Researcher: How does a helical minibinder grip a patch made largely of loops, where prolines, alanines and leucines lie among exposed backbone groups and charged side chains? That is the problem at this site on arsenate reductase from Lactobacillaceae.

The target sequence is: MTKPKVAFICVHNSCRSQIAEALGKLLASEVFESYSAGTVKTALNPDAVRLMRAKYQLDLTQSQTSKTLAALPAVDIVITMGCNVSCPALPCRYREDWGISDPTGKDDATFETVIATIEAKVRQLARRITAGEFENDV

The starting binder is: GISEEEMEREFQEYMRQFQRKMQEIQQNPKYSQKEKQEKKKELEEEFAYIKRAKARWMADNRRRKQQQQ

Modeller: It has to cover nonpolar surface without leaving buried polar groups unpaired. Every structure here is computed, and every binding outcome is inferred from those structures rather than measured. Each trial is compared with the incumbent, the best design so far, and substitutions are always in the binder.

Researcher: The first trial is I2D/W57E. I2, in the binder's opening loop, lies against target C92, R93 and R95, with a backbone hydrogen bond to R93. W57, in the second helix, touches target C92 and hydrogen-bonds to its backbone. What happens?

Modeller: The variant is predicted to bind far more weakly, and has no reliable placement on the target. Carboxylates are costly to remove from water, which may explain the loss, though neither substitution is tested alone.

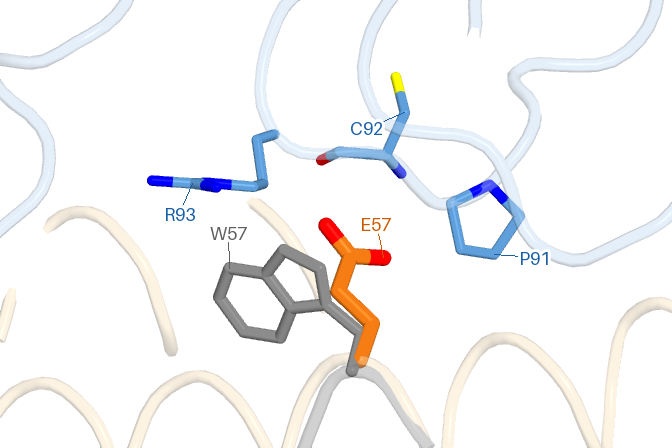
W57E, overlaid on the earlier pose near target P91, C92 and R93, with the old side chain gray, the new orange and target residues blue. Each close-up shows one of several predicted models, with close polar atoms joined by dashes; the discussion ignores those that don't recur across predictions.

Researcher: What about E45W/K54S in the second helix? E45 only grazes target A70, and K54 grazes target P91.

Modeller: A much weaker binder is expected. Its position is uncertain, and such faint original contacts do not explain the loss.

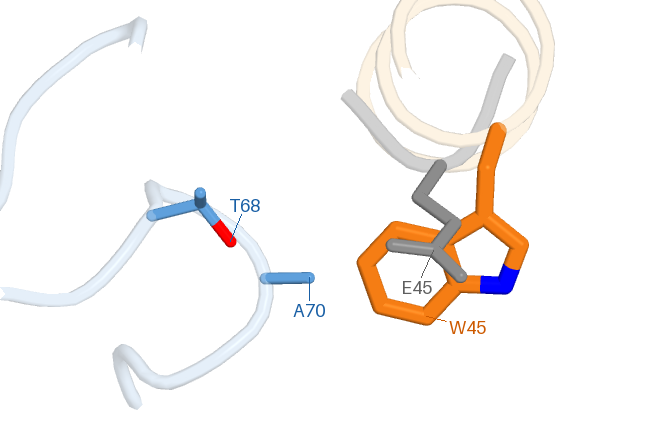
E45W beside target T68 and A70.

Researcher: Y14G/Y49N replaces two tyrosines. Y14, in the first helix, rests on target P88. Y49, in the second, covers target L69, A70 and L72 and hydrogen-bonds to the P73 backbone.

Modeller: This design is predicted to bind much more weakly, with no dependable arrangement. Losing either ring could remove important packing, and glycine may also loosen the helix.

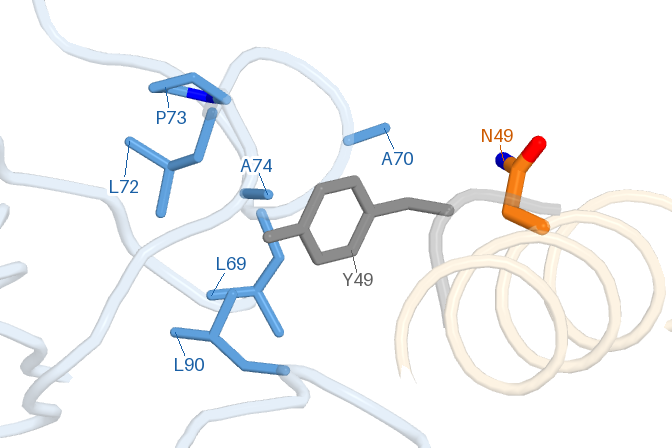
Y49N among target L69, A70, L72 and P73.

Researcher: And E10L/K54R? E10, in the first helix, touches target A89 and forms a salt bridge with R95, while binder K54 skims target P91.

Modeller: It is expected to be a far weaker binder. The new contacts are unresolved. Arginine preserves lysine's charge, whereas leucine cannot form the salt bridge, so E10L is the likelier cause.

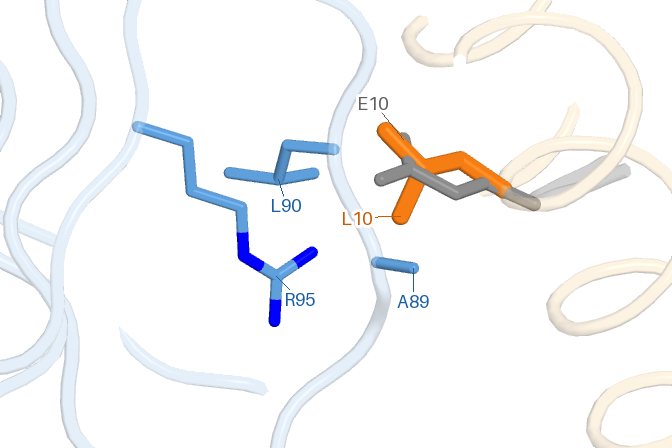
E10L near target A89, L90 and R95.

Researcher: K21M/Y49W/R52L enlarges the ring lying over target L69, A70 and L72. In the binder, first-helix K21 has no lasting contact, and second-helix R52 brushes target A70.

Modeller: The prediction is much weaker binding, without a settled complex. Tryptophan may fail to reproduce tyrosine's fit and hydrogen bond, although the accompanying loss of positive charges could also matter.

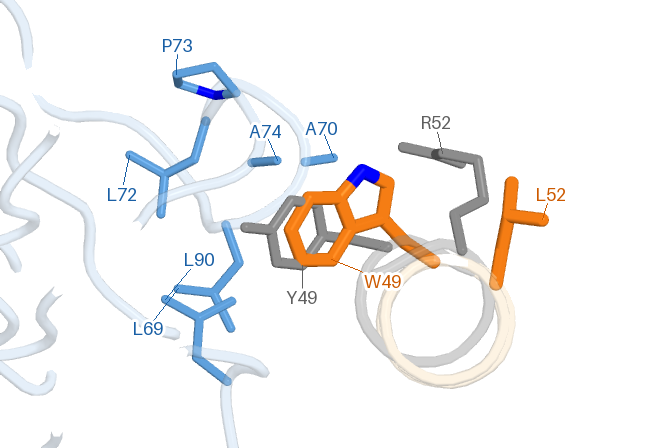
Y49W and R52L near target L69, A70, L72 and P73.

Researcher: E10D/I50T shortens the acid paired with target R95 and changes second-helix I50, which sits against target L90 and P91. How does it fare?

Modeller: It is predicted to bind far more weakly, and cannot be placed with confidence. Threonine would bring a hydroxyl to a nonpolar patch, a plausible penalty, but this trial cannot separate the substitutions.

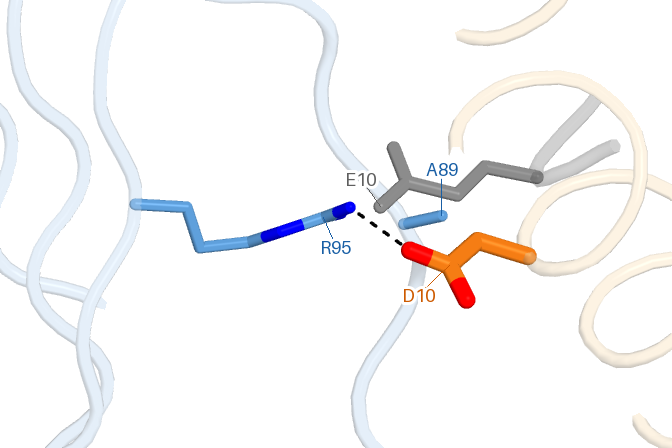
E10D beside target A89 and R95.

Researcher: What does E10K/Y14P/K54T do? The old residues meet target A89 and R95, P88, and the edge of P91, respectively.

Modeller: It gives what is expected to be a much weaker binder, with no trustworthy contacts. Lysine could repel target R95, and proline, lacking a backbone amide hydrogen, could disrupt the first helix.

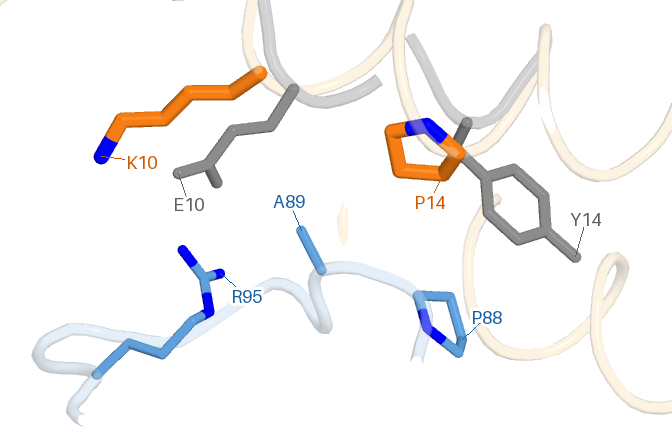
E10K and Y14P, overlaid on the earlier pose near target P88, A89 and R95.

Researcher: E10G/R52E/R64Q alters the partner of target R95 and two second-helix arginines, which lightly touch target A70 and D137.

Modeller: Binding is predicted to be far weaker, and the orientation is unclear. Glycine forfeits the salt bridge and favors helices poorly, while the other substitutions make the binder more negative. Any of these might contribute.

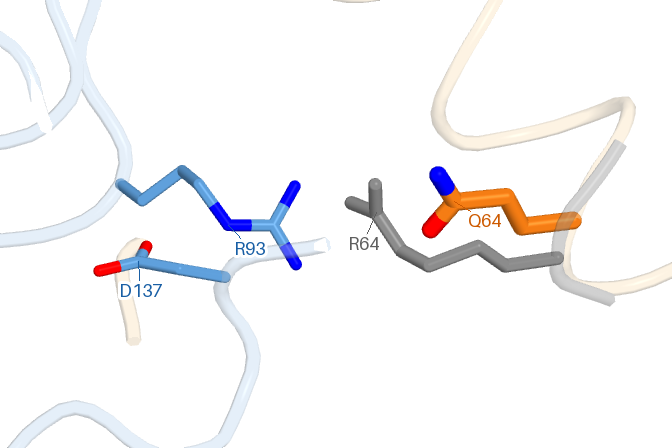
R64Q near target R93 and D137.

Researcher: W57H/N61Y also builds on the starting design. W57 contacts target C92 and bonds to its backbone, while binder N61, a helical turn away, has no steady partner.

Modeller: This variant is predicted to bind more tightly and becomes the incumbent. H57 still touches target C92, without that hydrogen bond. Y61 reaches target D137, and binder S3 gains contact with target V138. Broader coverage of the target's tail may help, as may the smaller ring at position 57.

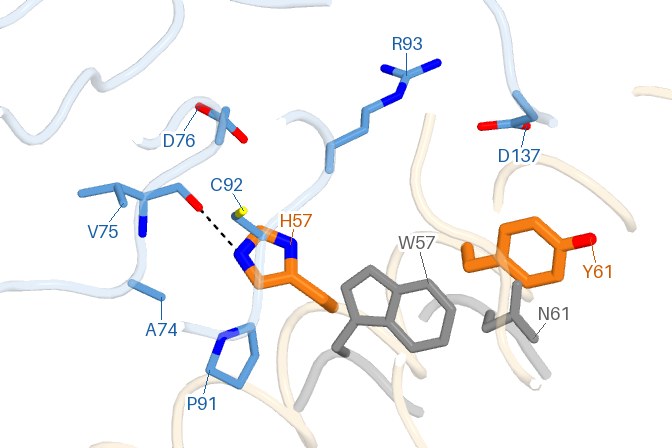
W57H and N61Y near target V75, P91, C92 and D137.

Researcher: How about I2W/Y61N? I2 now lies along target C92, R93, Y94 and R95, keeping its backbone bond, and Y61 leans on target D137.

Modeller: Expect a far weaker binder. W2 retains only target R95 and loses the backbone bond, while N61 has no stable contact. Binder S3 leaves target V138, though binder R64 gains packing against target D137. The bulky indole probably pulls the opening loop out of register, but the reversion may share responsibility.

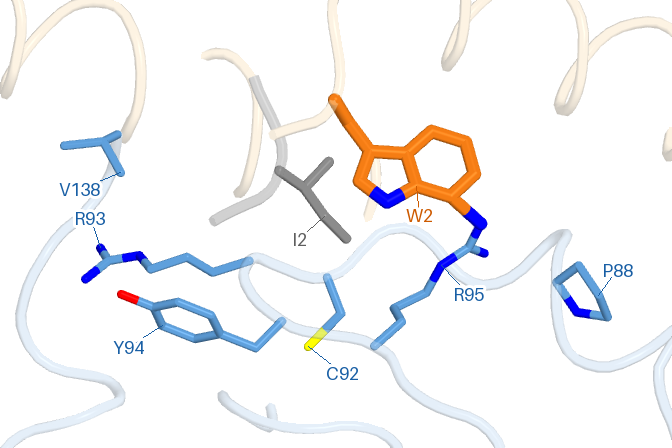
I2W beside target C92, R93, Y94 and R95.

Researcher: I2M/Y14Q/I50V changes that same loop residue, the ring on target P88, and the isoleucine on target L90 and P91.

Modeller: Together they are predicted to make binding much weaker, leaving no credible bound arrangement. Glutamine removes an aromatic face, methionine adds flexibility and valine reduces bulk, so several nonpolar contacts may suffer at once.

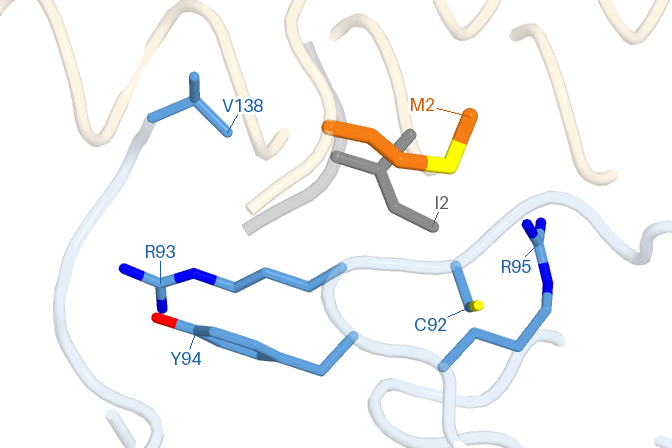
I2M, overlaid on the earlier pose near target C92, R93, Y94 and R95.

Researcher: And I50V/R64W? I50 touches target L90 and P91. R64 forms a salt bridge with target D137 while lying against the similarly charged target R93.

Modeller: Predicted binding is about unchanged, so the incumbent stays. V50 keeps only target P91, while binder Y49 picks up target L90. W64 has no persistent contact, and binder S3 and Y61 lose theirs with the tail. Relief of charge repulsion might offset these losses.

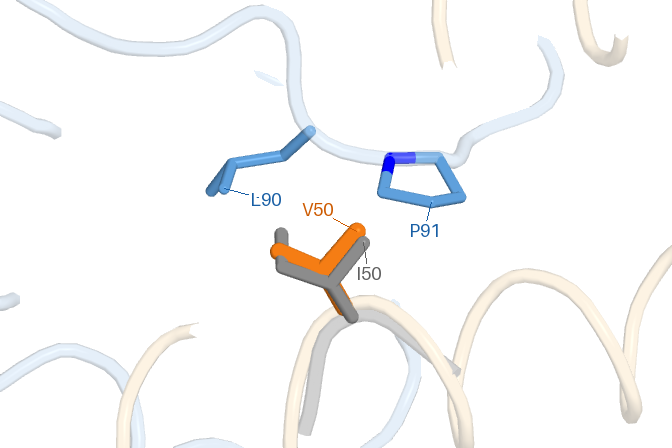
I50V against target L90 and P91.

Researcher: E10D/Y49N changes the acid on target A89 and R95, and the tyrosine spanning target L69, A70, L72 and P73. What follows?

Modeller: The design is expected to be a much weaker binder. D10 preserves its contacts, including the salt bridge. N49 hydrogen-bonds to the backbone of target L69, A70 and L72 but packs against A70 alone, and binder M7 loses target P91. Extra hydrogen bonds apparently cannot replace the ring's coverage.

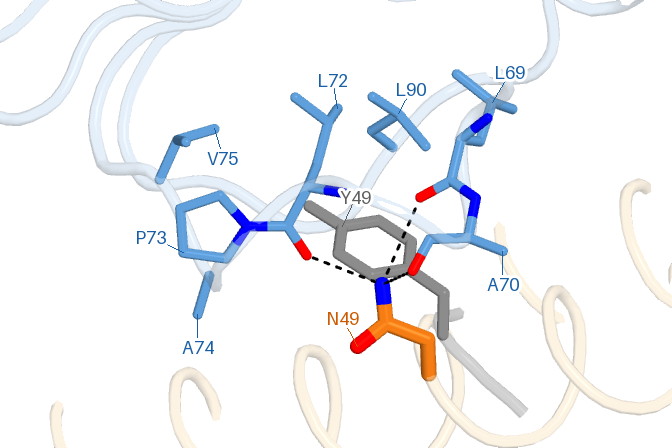
Y49N beside target L69, A70, L72 and P73.

Researcher: E10D/I50M/R56I combines that shorter acid with changes to I50, on target L90 and P91, and second-helix R56, which touches target A74 near the positive target K5.

Modeller: A stronger binder is expected, and all three substitutions carry forward. Each keeps its packing partners, and D10 still pairs with target R95. Binder Y49 gains target L90, while binder Y61 loses target D137. Isoleucine may help by removing repulsion, and flexible methionine may fit its patch better, but neither effect is isolated.

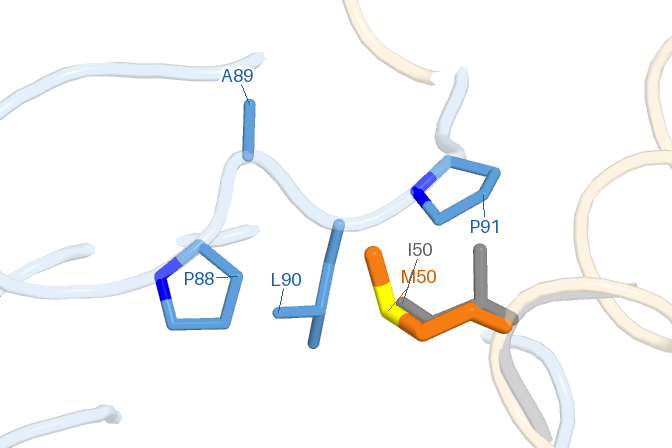
I50M near target P88, A89, L90 and P91.

Researcher: M58V/Q68V lies late in the second helix. M58 has no regular target contact, and Q68 just reaches target D137.

Modeller: The pair is predicted to bind more tightly, making this the incumbent. V68 settles against target V138, V58 stays off the interface, and binder M7 loses target P91. The new nonpolar contact is a plausible reason, though an indirect effect of V58 remains possible.

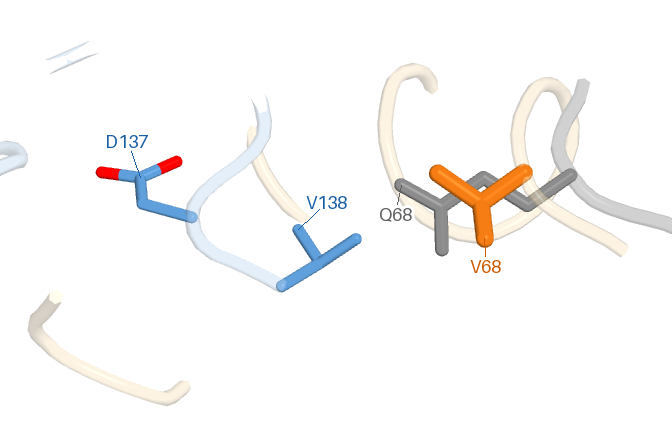
Q68V beside target D137 and V138.

Researcher: H57W/V68Q restores two starting residues. H57 currently touches target P91 and C92 and hydrogen-bonds to the V75 backbone, and V68 meets target V138.

Modeller: This is expected to be a weaker binder. W57 bonds to the target's C92 backbone instead, and Q68 bonds to target D137. Binder M7 replaces binder K54 on target P91. These exchanges seem not to repay the lost histidine bond and valine packing.

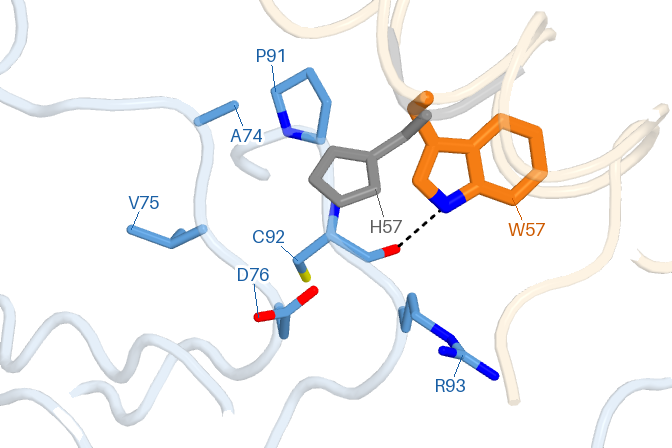
H57W near target V75, P91 and C92.

Researcher: What if that tryptophan comes in I56E/H57W? I56 rests on target A74, beside the histidine's bond to target V75.

Modeller: The variant is predicted to bind more weakly. E56 scarcely reaches target A74, while W57 covers target P91 and C92 and bonds to the latter's backbone. Binder Y49 loses its packing on target P73. Glutamate probably suits alanine's methyl group poorly. Both tryptophan reversions also point toward histidine, though neither comes alone.

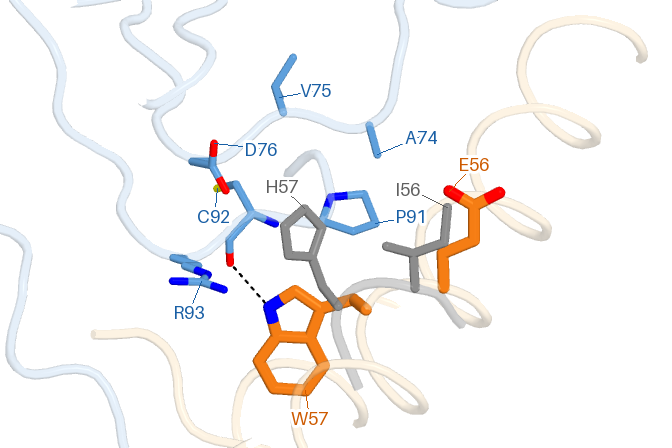
H57W and I56E near target A74, V75, P91 and C92.

Researcher: In E45L/R52M/A53G, all on the second helix, E45 skims target A70, R52 has no consistent partner, and A53 sits against target P91.

Modeller: Weaker binding is predicted. L45 and M52 gain nothing, and G53 hardly meets target P91. Binder Y49, K54 and I56 lose target L69, P91 and A74, respectively. Glycine may both leave a gap and loosen the helix supporting those neighbors.

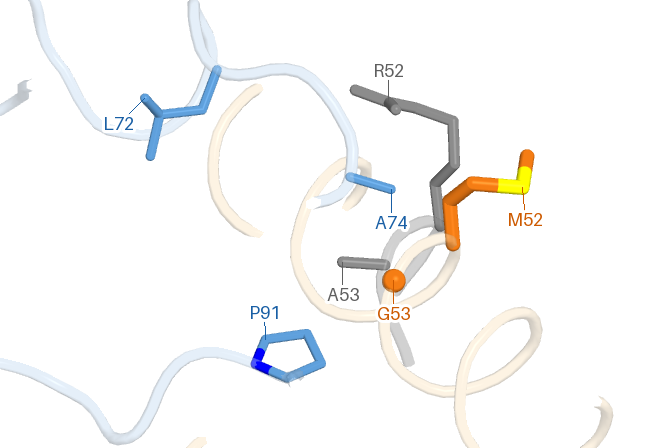
A53G and R52M near target L72, A74 and P91.

Researcher: What about Y14V/R64W? Y14 lies on target P88, while R64 touches target R93 and V138 and pairs with D137.

Modeller: It is predicted to bind far more weakly. V14 merely brushes target A89, W64 keeps only target V138, and binder M50 picks up target P88. Since R64W is tolerated alongside I50V in an earlier background, losing the tyrosine ring is the likelier cause.

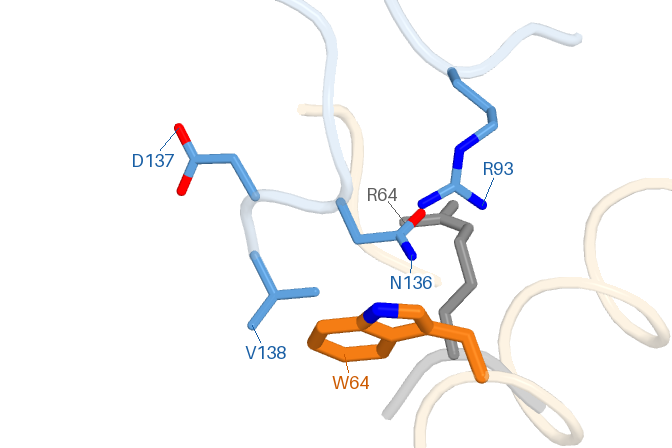
R64W near target R93, D137 and V138.

Researcher: Which design is best overall?

Modeller: The incumbent carrying E10D/I50M/R56I/W57H/M58V/N61Y/Q68V. It is expected to be a far stronger binder than the start, and its interface is confidently predicted.

Its sequence is: GISEEEMERDFQEYMRQFQRKMQEIQQNPKYSQKEKQEKKKELEEEFAYMKRAKAIHVADYRRRKQQVQ

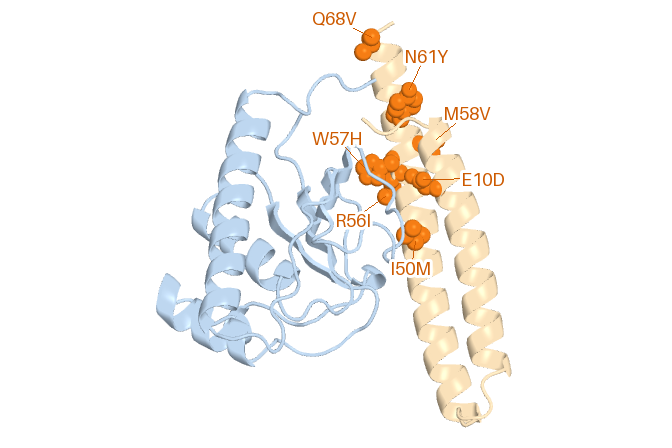
The whole final complex, with the target pale blue, the binder pale orange and side chains that differ from the start as orange spheres.

Researcher: What does this target want from a binder?

Modeller: The predictions favor close nonpolar packing supported by well-placed polar bonds, although grouped substitutions make individual preferences tentative. On the binder, that means isoleucine at position 2, aligned with the target's R93 backbone, and an acid at 10 facing target R95. It means tyrosines at 14, against target P88, and at 49, across target L69 to P73. Around target L90, P91 and A74, the favored binder residues are nonpolar M50, small A53 and uncharged I56. Binder H57 offers a compact ring that can bond to the target's V75 backbone, while binder Y61 and V68 extend coverage to target V138.

The predictions argue against charge or great bulk at position 2, losing the acid at 10, replacing either of the tyrosines at 14 and 49, a polar residue at 50, acids at 56 or 57, and glycine or proline within the contacting helices.